Scientist: The surface this binder covers takes in a stretch of beta strands and the neighbouring helices and loops of GspK, a type II secretion system protein from an unclassified Pseudomonas.

The target, possibly a single domain, is: HTRASLAAEAGLNLAVRALVDTDPQQRWVADGRVQTLRFDDAVLQVSVRSERGKLDLNAGAAGDFARLVAALGAGQGPALAAALDQRRSDNQPPLRALEELRDLPGMSTALYQALVPEVTVWSGQESPDPALATPWLRRALGLPSLNISGAEPGPILTLTSVAQLPGGFSAALVVTLLLNPSTEGARPYRVLHWQE

The starting minibinder is: MKKFDKEILEEAEKLAKKIAKKADEEDKDEIEELMLRANVAYKQNNKDAFIATLILFLKLAEYLGDILDDEIKEEVEKLKEIVLSS

Backbone model:
């Protein structure tokens, strides 16, 4: 248990190192692709997604939100998009956390949980950057297939690390980081959200 | 999560590997990402996310059906029945 959690944290650290690698052939692209790594006797599966590759709940088009809901198999997309527009209207503060989606009329627990990996409150973009979106999200929103090289991921990234050890022990870690390129302080990043 | 959900995850991972061998790079990437999400949901004891993710995986597998052999197609249908009855 403790060893599996430490291995999952090692996956986080390996991902941060790969994201800042000066060799472009070694540097990871924050587009959600899964990397399989080894750490001691653990097998790690690690991915990094830029928040720019997700649908922003404040700036994003309500129609894209409705499309995302439909792609997840739910029929209440238009009603939820209208509720989201009402919640983020000019007389309301912006959504500050994904958990605020749970308060929208018609939001089920299952739908909320399915939305979480594909939405953000941190990018400020009107649509996901297709070069940083996962293949699933590109398909769901009809985003173009693009020349992907050169995309700027920005500093806010979500890392997922799953560690599997002999004997069936495993752990998962999902962390959203603000990546800090400065060498000030003890860490090259600040944690915005941590979910074990 | 229960022992039964662990068995579902293991069967889904085996099937995902078989399908990924036949898929192009983009579909392989999507399969791998969906399996990572399912693992996270399982480990975090999140049954709703686990089931939703497996359903998305199975929809992709059905979409890819033309490149799959009959044995893999049968495995997809068997897993689909198990997941939908959960």

Colleague: Its second and third helices face that surface. All the structures and binding changes here are computed from modelled interfaces, and none is measured.

Scientist: The first trial is E32V. The binder's E32, in helix 2, rests against target V34. Is predicted binding better after this mutation, or not?

Colleague: Not. It's worse. Valine still touches V34, but binder V40 loses contact with target V174. Matching one hydrophobic residue with another brings no new partner here, and valine's poor fit to helices may contribute.

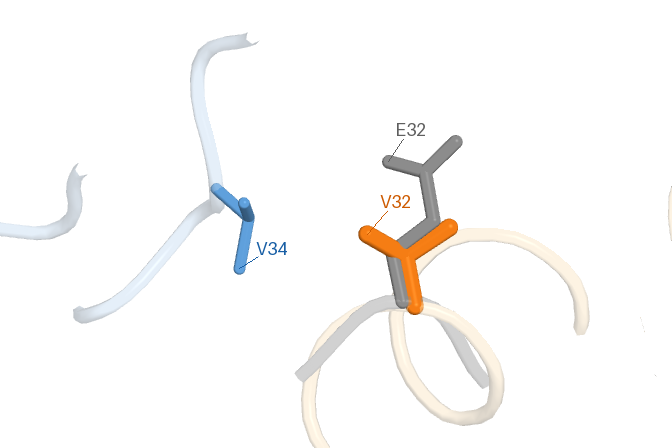
E32V beside target V34, with the old side chain gray, the new one orange and target residues blue. Only one of the repeated predictions is pictured each time, with dashes for its possible hydrogen bonds; the description keeps to bonds found in a majority of the models.

Scientist: Binder E30, also in helix 2, lies against target P135 and W136 and forms a salt bridge with R139. Does E30L compromise predicted binding relative to the starting design?

Colleague: Yes, severely. The model cannot place this variant with confidence. Leucine cannot make the salt bridge, which may be part of the cost.

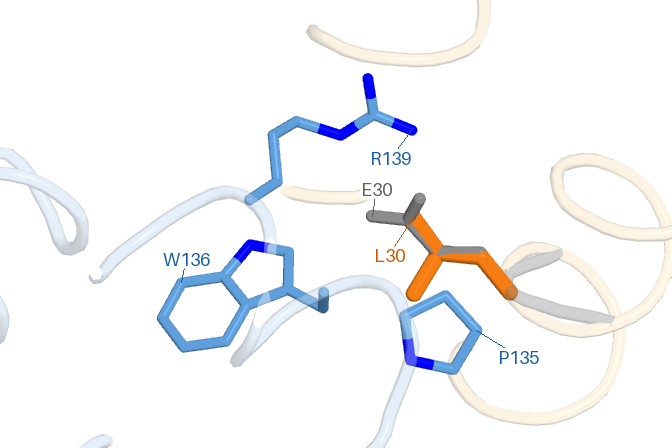
E30L laid onto the earlier design's pose, with target P135, W136 and R139.

Scientist: In helix 3, binder L56 nestles against target L72 and W136. After L56F, is the binder expected to bind more or less avidly?

Colleague: Less avidly, it seems, and no reliable pose emerges. My inference is that a rigid ring suits the space beside those hydrophobic residues less well than leucine does.

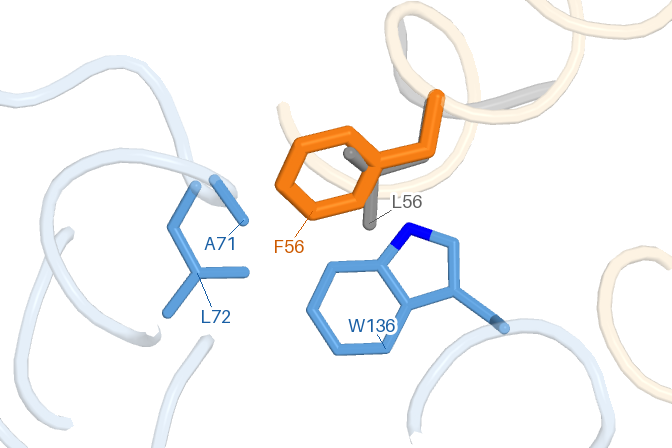
L56F with target A71, L72 and W136.

Scientist: Binder Y63, further along helix 3, has no consistent contact with the target. Tighter or looser predicted binding after Y63M?

Colleague: Much tighter, so this becomes the current lead. Methionine lies against target R139, and binder A52 gains contact with target A114. Meanwhile, binder D27 loses its salt bridge to R139, and binder E33 leaves target T134. A flexible, nonpolar side chain can follow the hydrocarbon stem of an arginine, which may let helix 3 settle better.

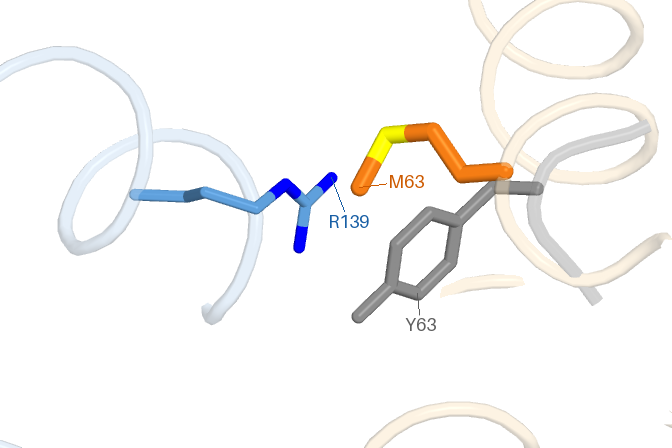
Y63M with target R139.

Scientist: Now E30L is tried with M63 in place. E30 still touches target P135 and W136 and pairs with R139. How does the variant compare with the current lead in predicted binding?

Colleague: It binds far worse in the model. This time there is a pose to inspect: leucine keeps W136 but loses P135 and the salt bridge. Binder D27 pairs with R139 again, while binder E33 returns to target T134 and sits near the like-charged target E118. Apparently D27's bridge cannot replace what E30 supplies.

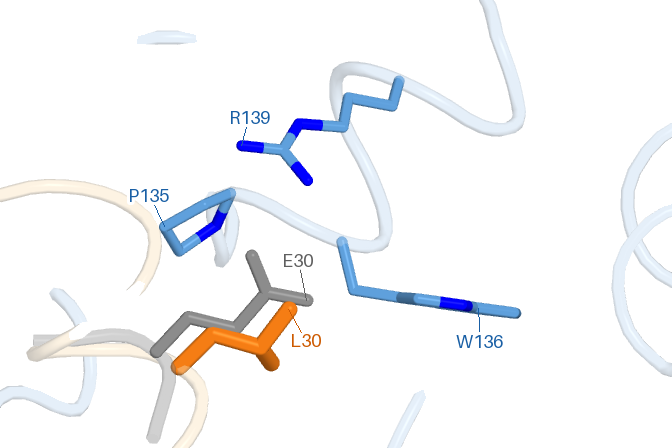
E30L with target P135, W136 and R139.

Scientist: Binder V40, in helix 2, sits on target strand residues A172 and V174. Is V40E likely to make the binder stickier?

Colleague: No, likely far less sticky, and the model finds no dependable arrangement. Glutamate would probably press a longer, charged side chain against a nonpolar patch, giving up water for little in return.

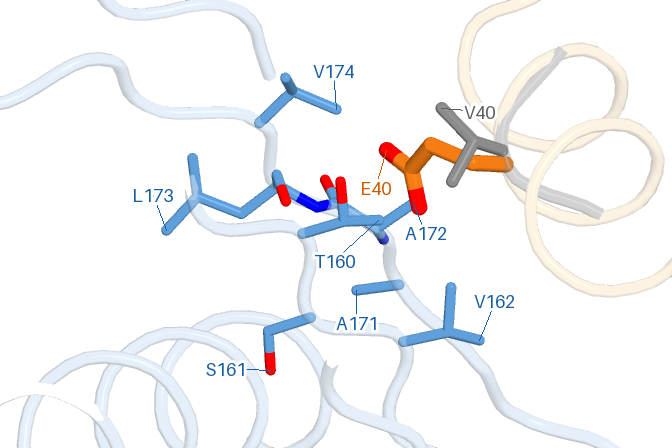
V40E laid onto the earlier design's pose, with target residues including T160, V162, A172 and V174.

Scientist: Back to binder L56 and its contacts with target L72 and W136. Is predicted binding better after L56H, or not?

Colleague: No, it's worse. Histidine retains W136 but loses L72, and binder E30 slips off target P135. Both a polar ring and a nonpolar one fall short here, suggesting that leucine's shape matters.

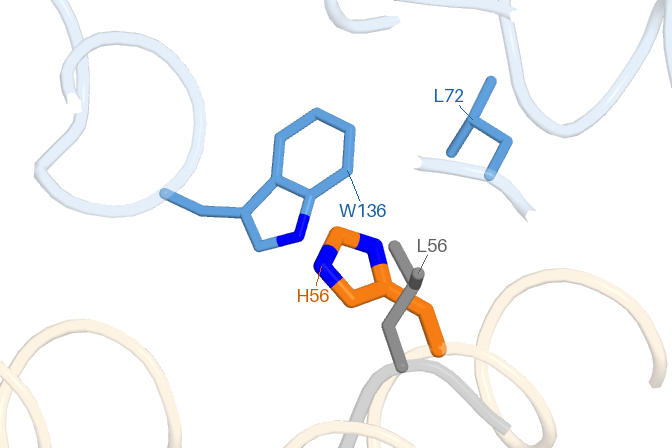
L56H with target L72 and W136.

Scientist: Does E30S compromise predicted binding against the current lead? It replaces the glutamate that touches target P135 and W136 and bridges to R139.

Colleague: Yes, it does, though less than leucine. Serine only grazes P135 and W136, and binder D27 again takes up R139. Serine is probably too short to do much with this patch.

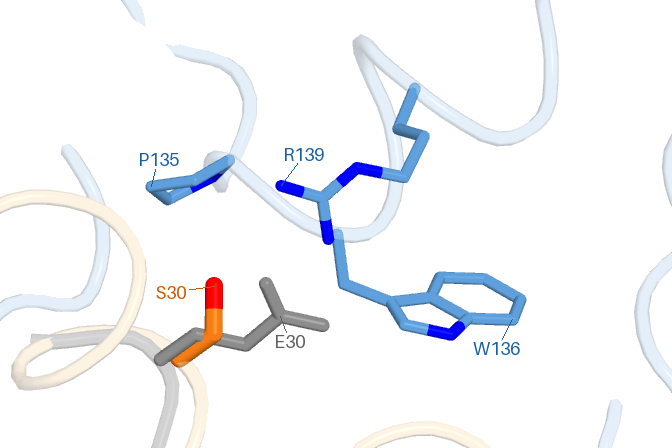
E30S with target P135, W136 and R139.

Scientist: V40A changes the binder valine resting on target A172 and V174. Does the model have it binding more or less avidly?

Colleague: More avidly, it seems, and A40 joins M63 in the current lead. Alanine itself only brushes target T160, V162 and A172. The gains lie nearby: binder E33 reaches target G32 and forms a salt bridge with R49, and binder L36 adds target V46. Binder K43 loses target A172, and L56 loses L72. A smaller side chain may let helix 2 seat better on the strands, which also fits glutamate's poor showing.

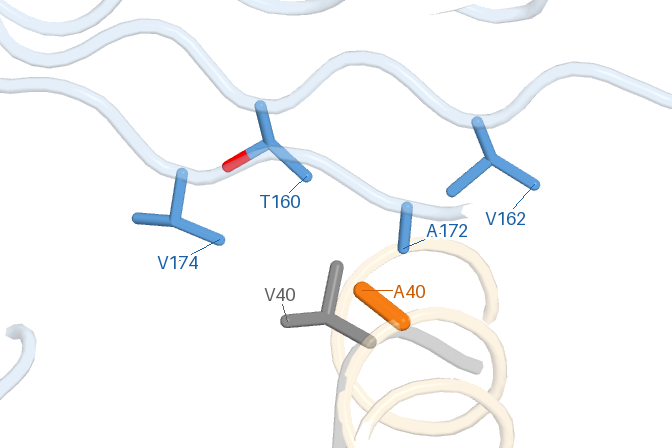
V40A with target T160, V162, A172 and V174.

Scientist: Binder N46, in the loop between helices 2 and 3, hydrogen-bonds to target Q113. Tighter or looser in the prediction after N46D?

Colleague: Looser. Aspartate bonds to target Q195 instead, and binder A49 also loses Q113. Binder A52 picks up Q113 and binder E30 gains a hydrogen bond to target T134, but these apparently don't compensate. Asparagine's neutral amide can both donate and accept hydrogen bonds, and may hold the loop in a better position.

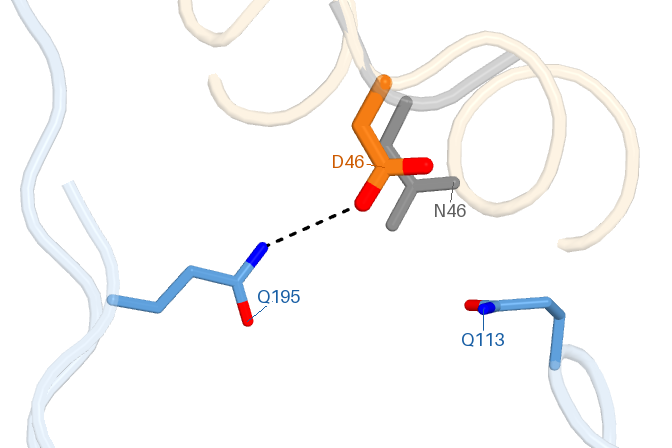
N46D with target Q113 and Q195.

Scientist: Binder N39, in helix 2, just skims target V162. Following N39D, how does predicted binding compare with the current lead?

Colleague: It's comparable, so the lead keeps N39. Aspartate skims V162 too. Binder K59 gains target L72, while binder K43 loses target A171 and A49 loses Q113. The position is probably peripheral enough to accept a charge.

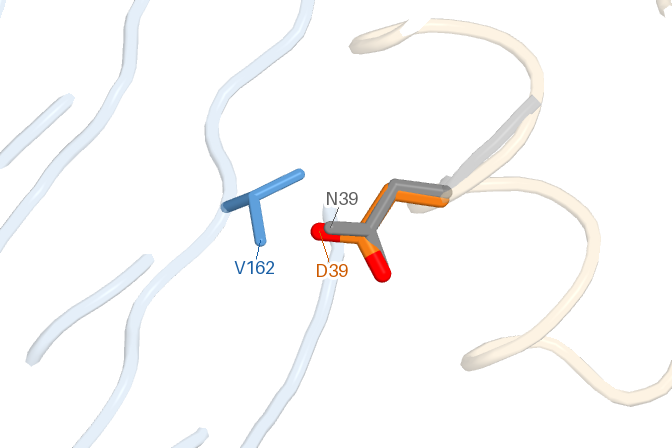
N39D with target V162.

Scientist: Binder L36, in helix 2, is surrounded by target V34, Q45, V46, S47, T160 and V162. Is L36K likely to make the binder stickier?

Colleague: No, likely much less sticky, with no trustworthy pose. Leucine covers a broad, uncharged patch, where lysine would presumably fit poorly and bury its charge without a partner.

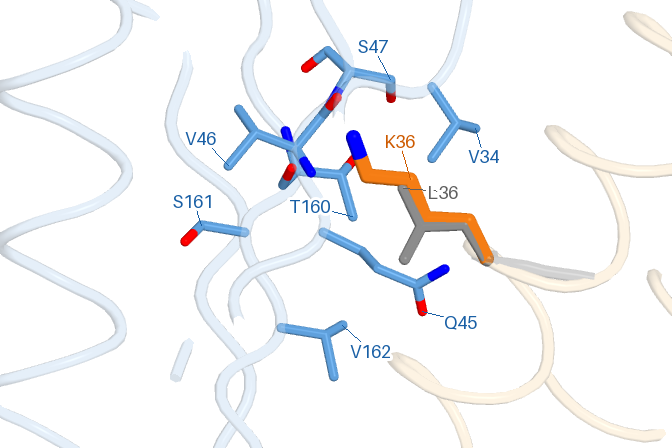
L36K laid onto the earlier design's pose, with target V34, Q45, V46, S47, T160, S161 and V162.

Scientist: N46H replaces the binder's loop asparagine that bonds to target Q113. Is predicted binding better, or not?

Colleague: Not. It's far worse, and the variant's placement is uncertain. Histidine can hydrogen-bond, but its ring is bulkier and differently shaped. Together with aspartate, that suggests this spot is particular about both size and bonding geometry.

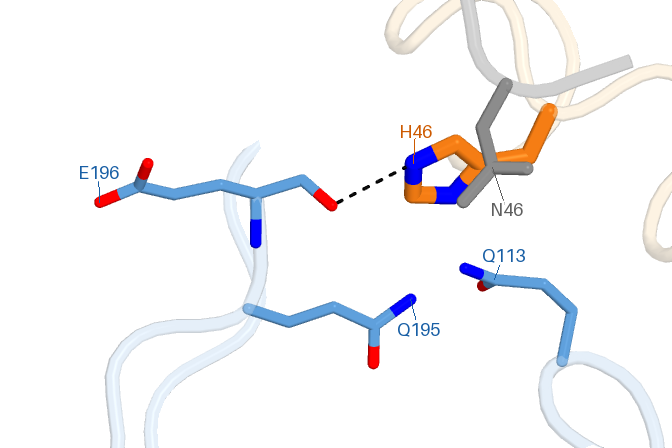
N46H with target Q113, Q195 and E196.

Scientist: In the current lead, binder E30 touches target P135 and pairs with R139. Does E30W compromise predicted binding?

Colleague: Yes, badly. The binder shifts its pose, and tryptophan finds no lasting contact. Binder K43 loses target V162 and A171, and binder A49 loses Q113. The large ring may be hard to accommodate in the previous arrangement.

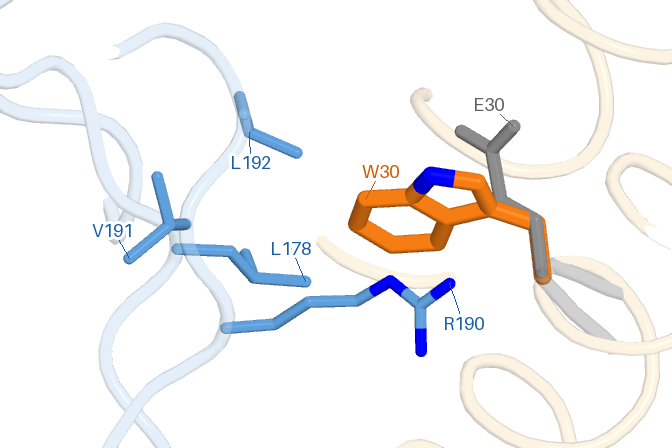
E30W with the old binder laid onto the new pose, showing target L178, R190, V191 and L192.

Scientist: And with E30Y replacing that same glutamate by target P135 and R139, is binding expected to be more or less avid?

Colleague: Apparently neither, so E30 stays. Tyrosine gives up the salt bridge but lies against target T134, P135 and W136. Binder E33 adds packing with target R49, and binder A52 meets Q113. So the charge is not indispensable: a well-fitting ring seems able to make up for it, where leucine, serine and tryptophan cannot.

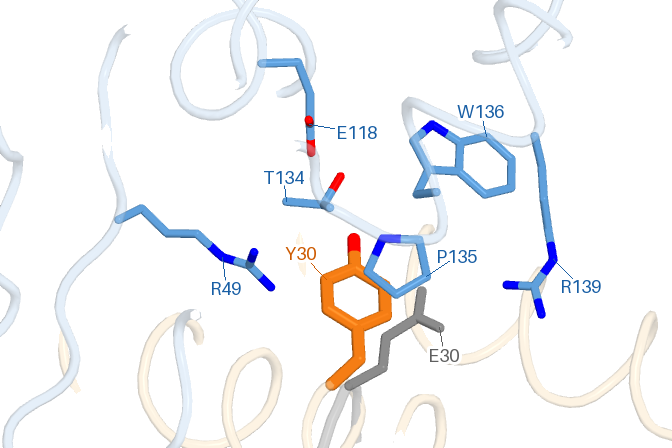
E30Y with target R49, E118, T134, P135, W136 and R139.

Scientist: Binder K59, in helix 3, lightly brushes target A71, L72 and G73. Tighter or looser modelled binding after K59G?

Colleague: Much looser, and the pose moves. Glycine has only faint contact with target A71 and W136. Binder I55 gains target L72 and A114, and L56 regains L72, but binder E33 loses G32 and its R49 bridge, and L36 loses V34. Lysine's slight contacts hardly explain so large a drop. Glycine may destabilize the helix, disturbing how the whole binder sits.

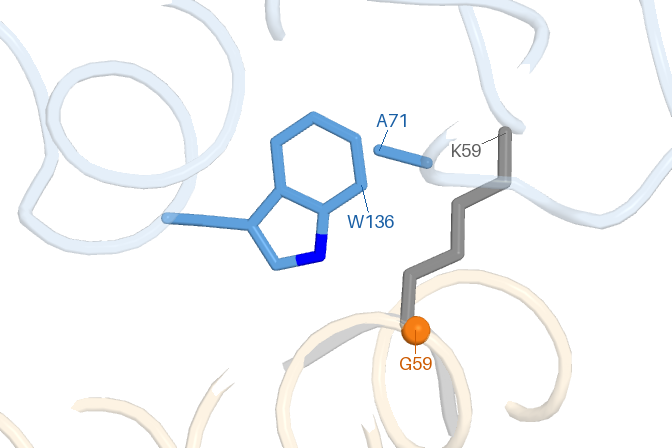
K59G with the old binder laid onto the new pose, showing target A71 and W136.

Scientist: Which design comes out best overall?

Colleague: The one carrying Y63M and V40A. It is predicted to bind far better than the start, with a confidently modelled interface.

Its sequence is: MKKFDKEILEEAEKLAKKIAKKADEEDKDEIEELMLRANAAYKQNNKDAFIATLILFLKLAEMLGDILDDEIKEEVEKLKEIVLSS

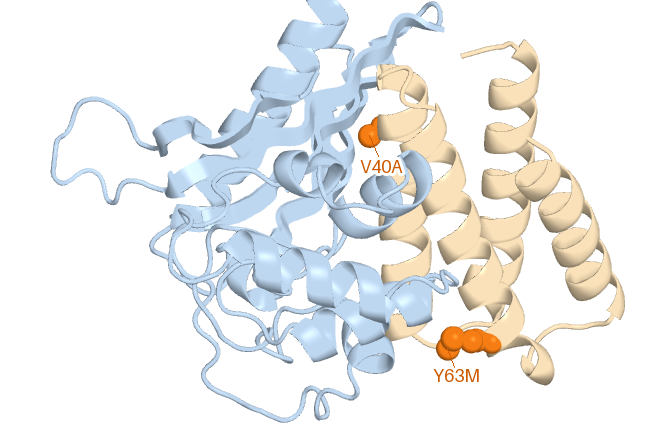
The whole final complex, with the target pale blue, the binder pale orange and the side chains that differ from the start as orange spheres.

Scientist: So what does this target want from a binder?

Colleague: On the strands, the predictions favor leucine at binder position 36, covering the patch around target V34, T160 and V162, and a small alanine at 40. Against the target's helices, they favor leucine at 56 beside W136, flexible methionine at 63 along R139, and asparagine at 46 bonding to Q113. Position 30 does best with glutamate pairing with R139, or about equally with tyrosine against P135 and W136.

The modelled interface also has salt bridges from binder E26, E33 and R37 to target R138, R49 and E118, respectively, and hydrogen bonds from binder Q44 to target A172 and Q195, though those binder positions are untested.

The predictions argue against lysine at 36, glutamate at 40, phenylalanine or histidine at 56, and aspartate or histidine at 46. They also disfavor leucine, serine or tryptophan at 30, valine at 32, and glycine at 59, even though the lysine there makes so little contact.